# Designing a nanobody against ribonuclease P protein component 4

Target, ribonuclease P protein component 4 from Nanoarchaeota: MKQKKSKYIYDNIAIDRIRYLYKLSIENIDNIDLSRRYIFILWKIKNKARIRLPDDIRNKFCKRCYTPWIIGKTLRIRIRKGRIIYSCLYCGKVKRFIIRKNLKNI

Starting nanobody, numbered sequentially along its chain: QVQLVESGGGLVQPGRSLRLSCAASGYTFRYAAMAWYRQAPGKQRELVASITSDGDTNYADSVKGRFTISRDNGKNTVYLQMNSLKPEDTAVYYCNVGGNFYWGQGTQVTVSS

Predicted starting complex, target first:
């Protein structure tokens, strides 16, 4: 296993690649198959490096079909019965979570 | 790229009013529910008010009857009208889309004699 200093460097390289791939996925949203492939690749990098996705990316794509989420194009966000509902407009997956009155880690 | 830009904060005396605005860009505004949160020093960020795409509203008990959230889909803007301000309303106010989807940078509201 590499030393802690070496892993820090490799994790930062992986995070830089993840951010670049996310940017490419958004830039190529009109070619949805290419856009989804960029998300799939960044997901693979995250798993191989055993790192957490940056918070600003982590919930910005569909985990079923790897479509990056752009509100109005690939995502609709509604509130029903005290829950926030993300609907992926590409594959139809629905993600529901409770509206949090207080946010601990903001 | 999504951007949420809050404005309208400031220093005011108790009992006065302020109107916050949040200008949204980079997405189709009518496709997402929006909210205002606030965070006072040393406290957790708390939900103040939310508004659906269809205009349905919800409020924290501490602000109900004093604050009004609204949206103007033609201007891609959400508003928070804050009446009868109290010192306990002092906080940084954040515009939010979709729960944890995007956050603004915040605008300071200070209510003090």
């Amino acid at each position: 296993m590499k030393q802690k200093k070496s892993k820090y460097i490799y994790d930062n390289i992986a995070i830089d690649r993840i951010r670049y791939l996310y940017k490419l996925s958004i830039e190529n949203i009109d070619n949805i198959d290419l856009s989804r492939r960029y998300i799939f690749i960044l997901w693979k990098i995250k798993n191989k490096a055993r790192i957490r996705l940056p918070d600003d990316i982590r919930n910005k794509f569909c985990k079923r079909c790897y479509t990056p989420w752009i509100i109005g194009k690939t995502l609709r966000i509604r509130i029903r019965k005290g829950r926030i509902i993300y609907s992926c407009l590409y594959c139809g997956k629905v993600k529901r979570f409770i509206i949090r009155k207080n946010l601990k880690n903001i | 790229q999504v951007q949420l830009v809050e404005s309208g904060g400031g220093l005011v005396q108790p009992g006065r009013s302020l109107r916050l605005s949040c200008a949204a860009s980079g997405y189709t505004f009518r496709y997402a529910a929006m909210a205002w949160y606030r965070q006072a020093p040393g406290k957790q960020r708390e939900l103040v008010a939310s508004i659906t795409s269809d205009g349905d509203t919800n409020y924290a008990d501490s602000v109900k009857g004093r604050f009004t959230i609204s949206r103007d889909n033609g201007k891609n803007t959400v508003y928070l009208q804050m009446n009868s301000l109290k010192p306990e309303d002092t906080a940084v106010y954040y515009c939010n889309v979709g729960g944890n989807f995007y956050w603004g940078q915040g605008t300071q509201v200070t209510v003090s004699s």

All structures here are models, and every effect on binding is a computed estimate that has not been tested by experiment.

## The CDR3 loop near target Ile84

The first design makes the mutation G99N in CDR3, where the binder's Gly99 only grazes target Ile84. On a first look at the prediction, G99N seems to hurt binding badly. No reliable complex emerges, perhaps because the loop needs glycine's small size or backbone freedom. The starting sequence remains the working design.

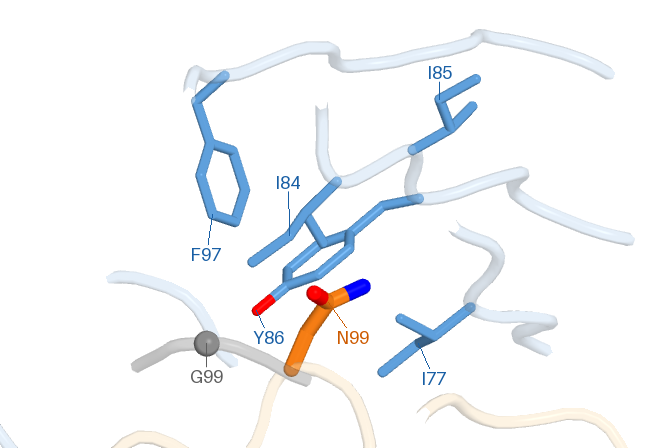
G99N laid onto the earlier pose near target Ile84, Tyr86 and Phe97, with the old side chain gray, the new one orange and target residues blue. Only one of the repeated predictions is pictured each time, with dashes for its possible hydrogen bonds; some don't hold up in repeat predictions, and the text doesn't count them.

The next design combines G99N with S50N, at a CDR2 serine that lightly brushes target Ile79. The predicted outcome is a large loss of binding, again with no dependable pose. Since G99N does as much alone, this says little about S50N.

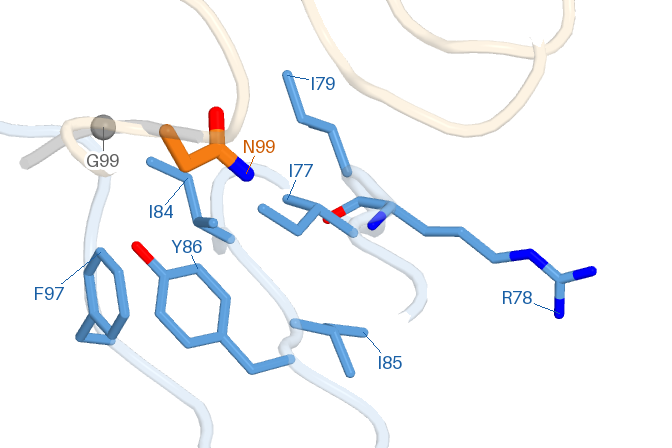
G99N laid onto the earlier pose near target Ile79, Ile84 and Phe97.

## CDR1 and CDR3 around target Ile71 and Ile77

Y27F removes the hydroxyl from the binder's Tyr27, a CDR1 residue resting against target Ile71. Relative to the working design, it is predicted to bind worse. The model cannot place it with confidence, and the original contact does not explain why the hydroxyl should matter.

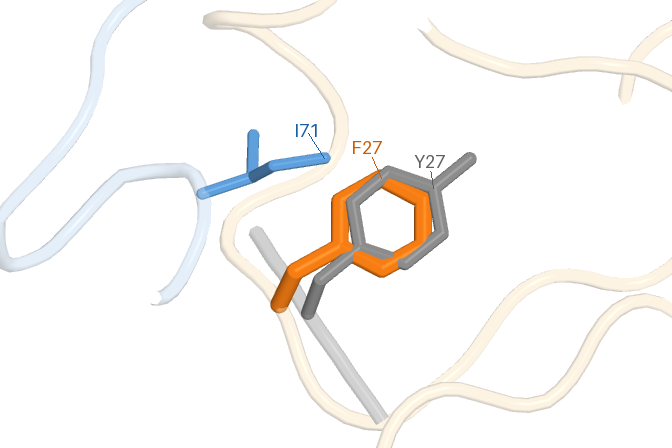
Y27F beside target Ile71.

G98S and F101K both alter CDR3. The binder's Gly98 makes a backbone hydrogen bond to target Tyr86. Its Phe101 makes one to target Lys60 and nestles among that residue, Trp69, Ile71, Leu75, Ile77 and Tyr86. Judged against the working design, the pair confers greatly diminished predicted binding. The pose is uncertain. A charged lysine plausibly suits this largely nonpolar pocket poorly, although the serine may contribute.

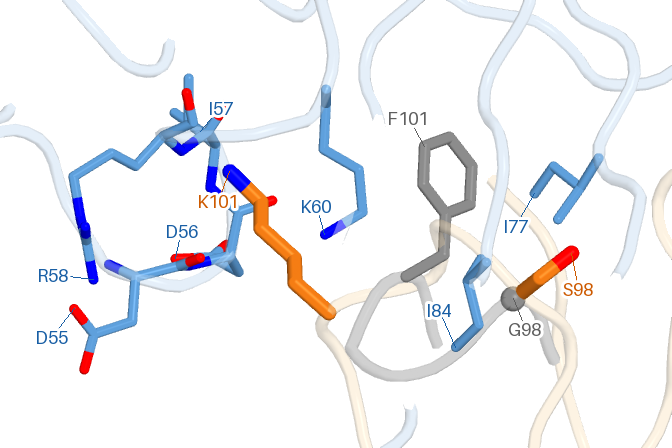
F101K and G98S laid onto the earlier pose near target Lys60, Ile77 and Ile84.

Y27A and A33G shorten CDR1 side chains: Tyr27, against target Ile71, and Ala33, which touches target Ile79 and pairs backbone to backbone with target Ile77. In the model, they seem to hurt binding severely. No convincing arrangement is found. Both remove nonpolar surface, and glycine may also loosen the paired backbone.

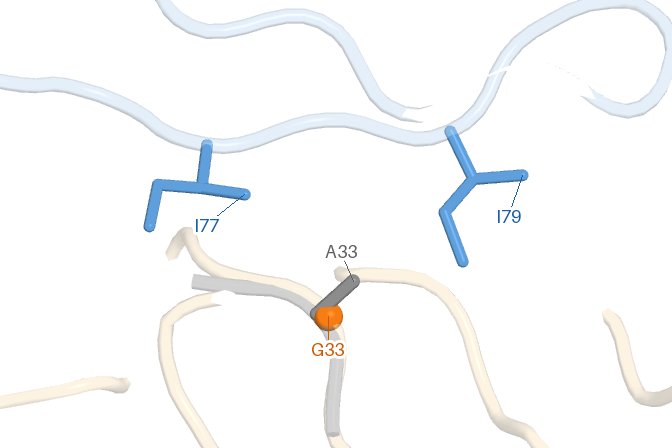
A33G laid onto the earlier pose beside target Ile77 and Ile79.

S50D and G98L change the binder's serine near target Ile79 and its glycine bonded to target Tyr86. The computed outcome is a steep loss of binding. Without a trustworthy pose, we can only suggest that aspartate puts charge against a nonpolar surface, or that leucine crowds the loop.

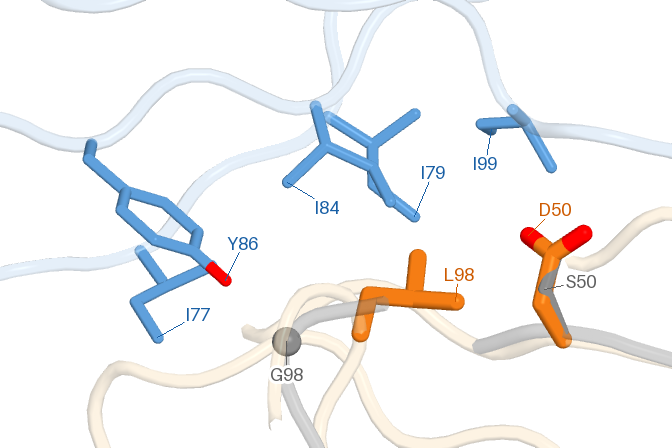
G98L and S50D laid onto the earlier pose near target Ile79, Ile84 and Tyr86.

F101Y adds a hydroxyl to the binder ring enclosed by target Trp69, Leu75, Tyr86 and their neighbors. This design is expected to bind far worse than the working design. Its position on the target is unresolved. The pocket may lack either room or a hydrogen-bonding partner for the added group.

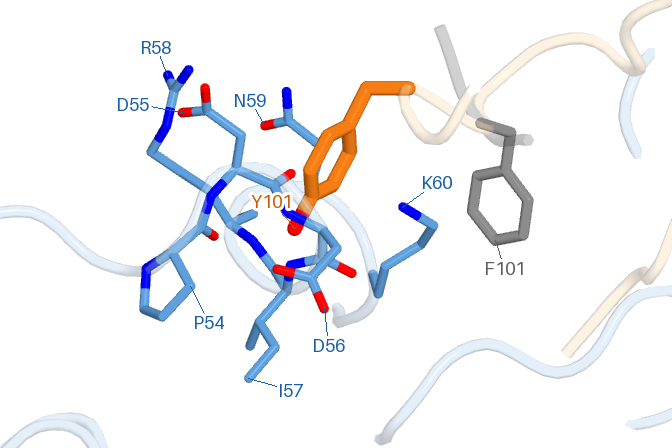
F101Y laid onto the earlier pose near target Arg58, Asn59 and Lys60.

## CDR2 at target Ile79 and the neighboring loops

Y27F now appears with T52N. The binder's Tyr27 contacts target Ile71, and its Thr52, in CDR2, lies against target Ile79. Together the mutations confer improved predicted binding, and both enter the working design. Phe27 retains its contact, while Asn52 keeps touching Ile79 and adds a hydrogen bond to its backbone. The binder's Ala32 and Phe101 lose touch with target Ile77. Because Y27F alone was unfavorable, the asparagine is the likelier source of the gain.

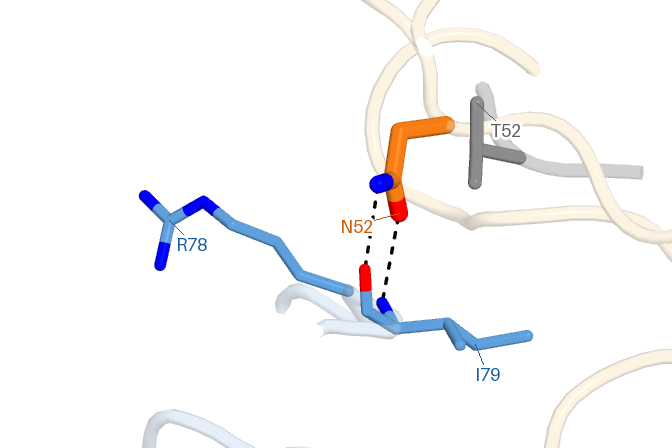
T52N beside target Arg78 and Ile79.

S50G and G99T change binder residues that only skim target Ile79 and Ile84, respectively. The model suggests that they hurt binding greatly. Thr99 does settle against Ile84, but the nanobody shifts, and its Thr28 and Tyr31 lose their backbone hydrogen bonds to target Ile71 and Ile77. The local contact appears to be a poor trade for that CDR1 pairing.

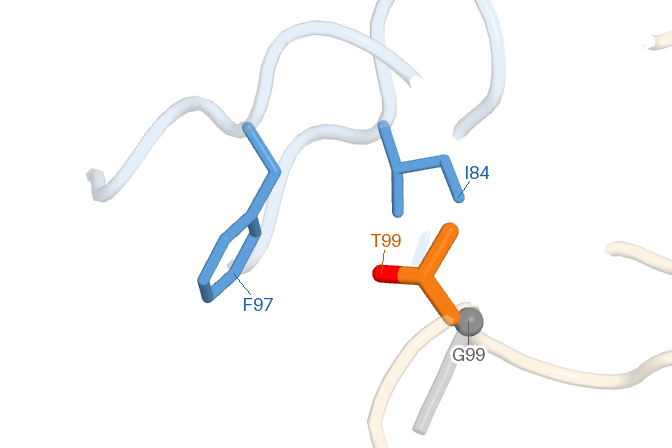
G99T beside target Ile84 and Phe97.

G99N is tried again, replacing the glycine near target Ile84 in a binder that now carries Phe27 and Asn52. The predicted outcome is a loss of binding. This time a pose is obtained, with Asn99 against target Ile84 and Phe97. The added contacts do not explain the loss, but a polar amide on nonpolar neighbors, or a strained loop, could.

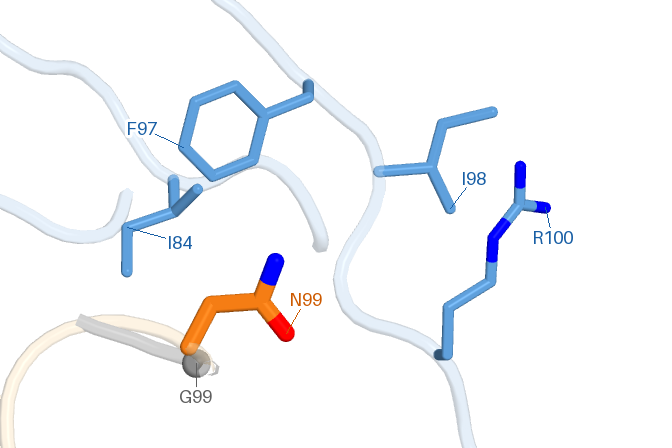
G99N near target Ile84, Phe97 and Arg100.

S50N is now made alone, at the binder serine that just reaches target Ile79. It is predicted to bind better than the working design and is carried forward. Asn50 sits more fully against Ile79. Elsewhere, the binder's Gln39 gains a hydrogen bond to the backbone of target Ile106, its Phe101 regains target Ile77, and its Leu47 leaves target Ile99. The longer side chain may fill a gap and help seat the nanobody.

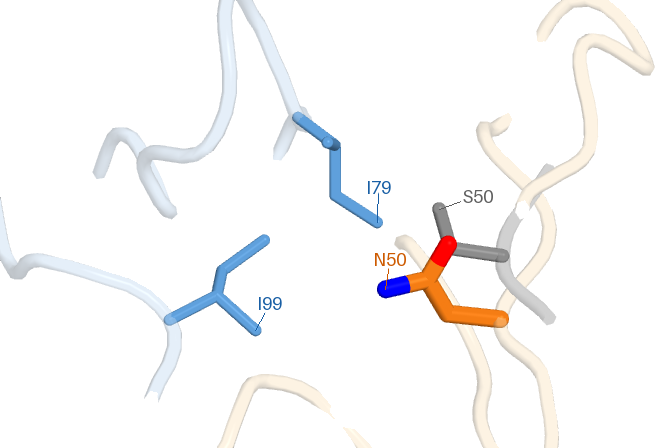
S50N beside target Ile79 and Ile99.

## CDR1 and CDR2 along the target's Arg76 to Ile79 strand

Y31F alters the CDR1 tyrosine that lies over target Gly72, Arg76 and Leu89 and pairs through its backbone with target Ile77. It confers essentially no change in predicted binding, so the working design keeps Tyr31. Phenylalanine preserves all these interactions, suggesting that the hydroxyl contributes little.

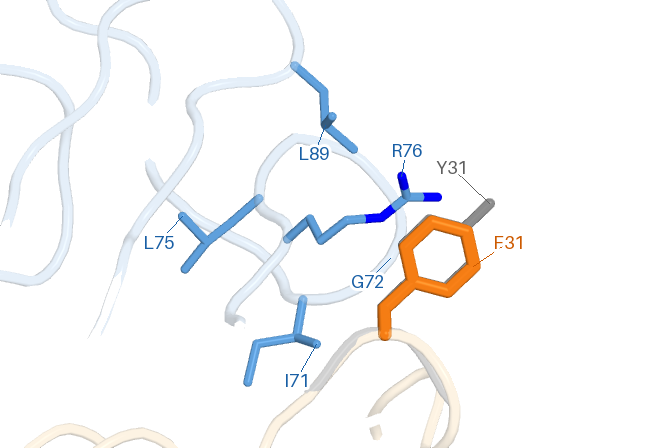
Y31F among target Gly72, Arg76 and Leu89.

N52T restores threonine in place of the binder asparagine that touches target Ile79 and hydrogen-bonds to its backbone. In the prediction, it seems to hurt binding sharply. Thr52 keeps the contact but loses the hydrogen bond, and the bond from binder Gln39 to target Ile106 also disappears. This single mutation supports the inference that asparagine's amide reaches a backbone partner that threonine cannot.

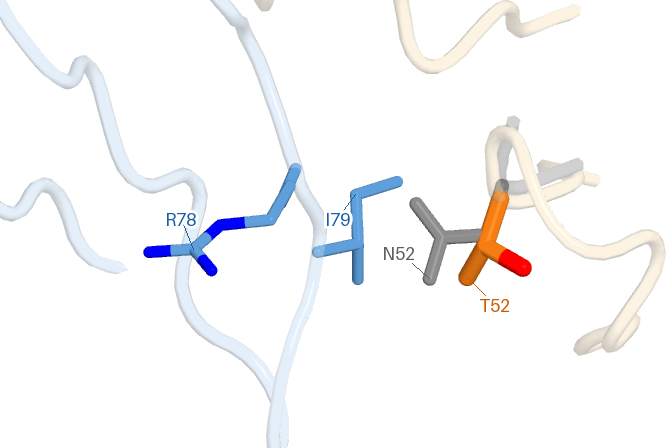
N52T beside target Arg78 and Ile79.

Y31W enlarges the binder ring that covers target Gly72, Arg76 and Leu89. The modeled outcome is a loss of binding. Trp31 has the same neighbors and the same backbone bond to target Ile77, so the contacts offer no explanation. A six-membered ring may simply fit better than the bulkier indole.

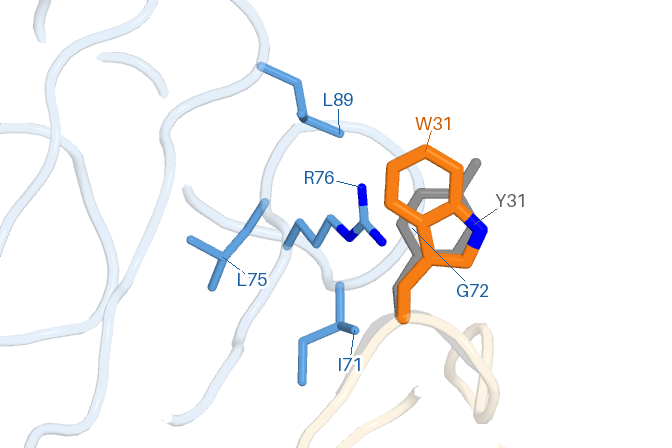
Y31W among target Gly72, Arg76 and Leu89.

The next design pairs T28W with I51S. The binder's Thr28 touches target Gly72 and bonds backbone to backbone with target Ile71, while its Ile51 has only slight contact with target Ile79. The design is expected to bind much worse, and it yields no credible pose. Tryptophan could crowd the target loop, or serine could weaken the nanobody's own packing beneath CDR2.

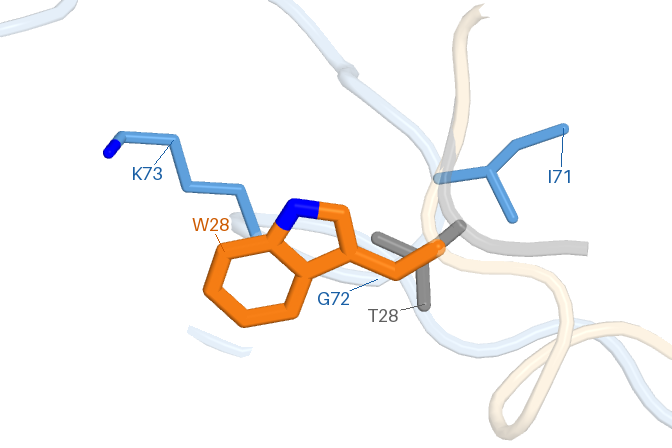
T28W near target Ile71, Gly72 and Lys73.

## CDR3 and its neighbors around target Ile84 and Tyr86

N52V and G99V put valine in place of the binder asparagine bonded to target Ile79 and the glycine bordering target Ile84. They confer much weaker predicted binding. Val52 touches Ile79 but has no side-chain group for hydrogen bonding. Val99 meets target Ile84 and Phe97 and takes over the bond to target Tyr86 from binder Gly98. The result fits the earlier losses at both positions without separating them.

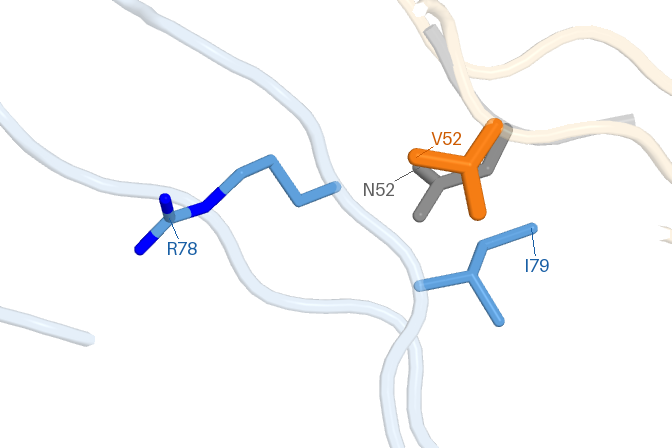
N52V beside target Arg78 and Ile79.

G98A and F101M change the binder glycine bonded to target Tyr86 and the phenylalanine in the pocket beside target Lys60. The model indicates that they help binding, and both join the working design. Ala98 keeps the backbone bond and adds contact with target Ile79 and Ile84. Met101 touches target Lys60, Leu75 and Tyr86, giving up the hydrogen bond to Lys60 and the contacts with Trp69, Ile71 and Ile77. The binder's Tyr37 also bonds to the backbone of target Arg100. A methyl group may fill a small hollow while flexible methionine eases the fit, but neither mutation is tested alone.

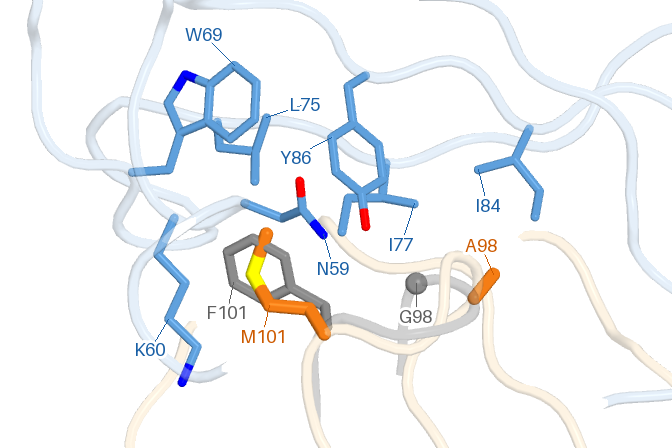
F101M and G98A among target Lys60, Leu75, Ile84 and Tyr86.

A32V and G99I enlarge the binder's Ala32, which touches target Ile71, and its Gly99, which brushes target Ile84, Tyr86 and Phe97. The predicted outcome is a major loss of binding. No well-defined complex results. Either branched side chain could be too large, and the loss matches every other replacement of Gly99.

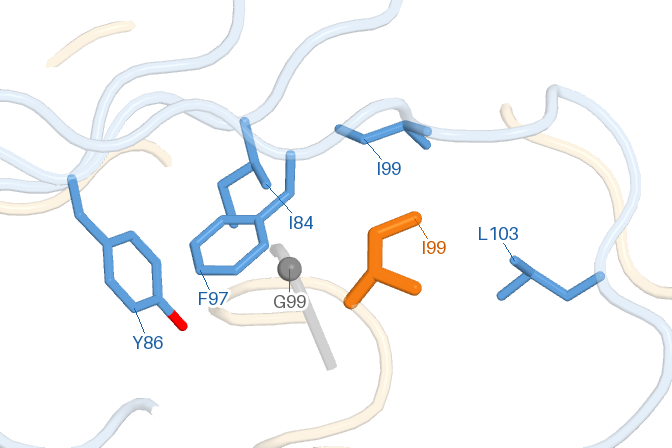
G99I near target Ile84, Tyr86 and Phe97.

F27W and A98Y replace the binder's Phe27, against target Ile71, and its Ala98, which contacts target Ile79 and Ile84 and bonds to target Tyr86. Relative to the working design, this one is predicted to bind far worse. Trp27 moves to target Ile70 and Lys73, and Tyr98 keeps its isoleucine neighbors but loses the hydrogen bond. The backbone pairing of binder Thr28 with target Ile71 also breaks. The larger rings seem to displace the loops from their anchors.

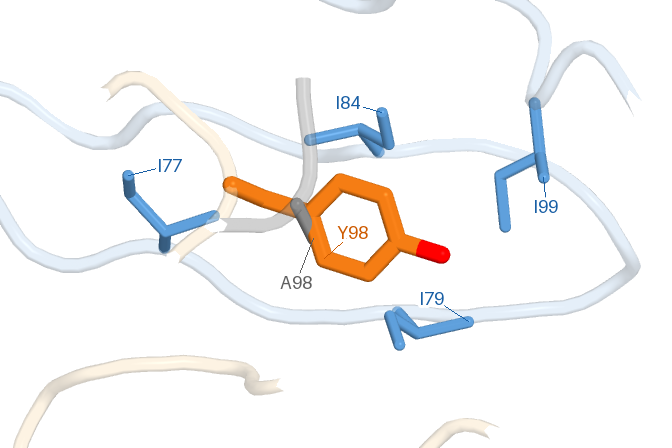
A98Y among target Ile77, Ile79 and Ile84.

## The complete interface

The best design carries Y27F, S50N, T52N, G98A and F101M. It is predicted to bind far better than the starting nanobody, and its interface is modeled with confidence.

Final sequence: QVQLVESGGGLVQPGRSLRLSCAASGFTFRYAAMAWYRQAPGKQRELVANINSDGDTNYADSVKGRFTISRDNGKNTVYLQMNSLKPEDTAVYYCNVAGNMYWGQGTQVTVSS

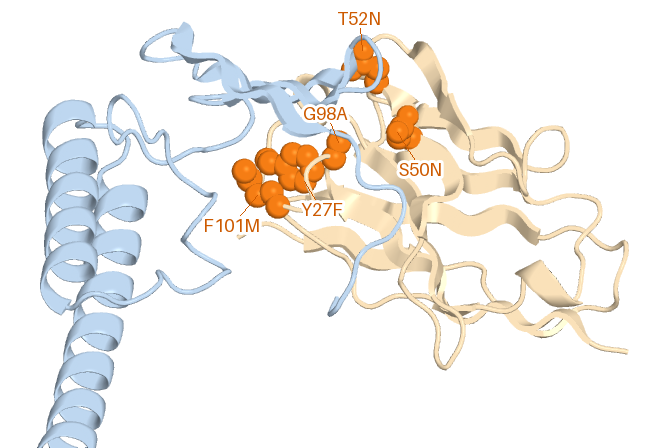
The whole final complex, with the target pale blue, the binder pale orange and the side chains that differ from the start shown as orange spheres.

## What the target wants from a binder

The predictions favor a binder that pairs with the target's exposed backbone and covers the nearby nonpolar side chains without crowding them. In CDR1, Thr28 bonds to target Ile71, and Tyr31 and Ala33 bond to target Ile77. Binder position 31 accepts tyrosine or phenylalanine better than tryptophan. Position 27 keeps one of the same two rings against target Ile71, with no evidence that phenylalanine is itself an improvement.

In CDR2, the models favor asparagine at both 50 and 52, the former resting against target Ile79 and the latter also bonding to its backbone. Single mutations support both choices.

In CDR3, they favor a small residue at 98, glycine at 99 and a nonpolar side chain at 101. Alanine at 98 with methionine at 101 is the best combination tried. The framework contributes as well, although it was never varied: the binder's Tyr37, Arg45, Leu47 and Trp103 hold the target's tail from Arg100 to Ile106.

The predictions argue against replacing the binder's Gly99, losing the amide at 52, or putting a hydroxyl at 101. Charge at 50 or 101 and bulk at 27, 28, 32 or 98 also look unfavorable, though these were tried only alongside other mutations. Added contact is a poor guide by itself, especially when it comes at the cost of hydrogen bonds to the target's backbone.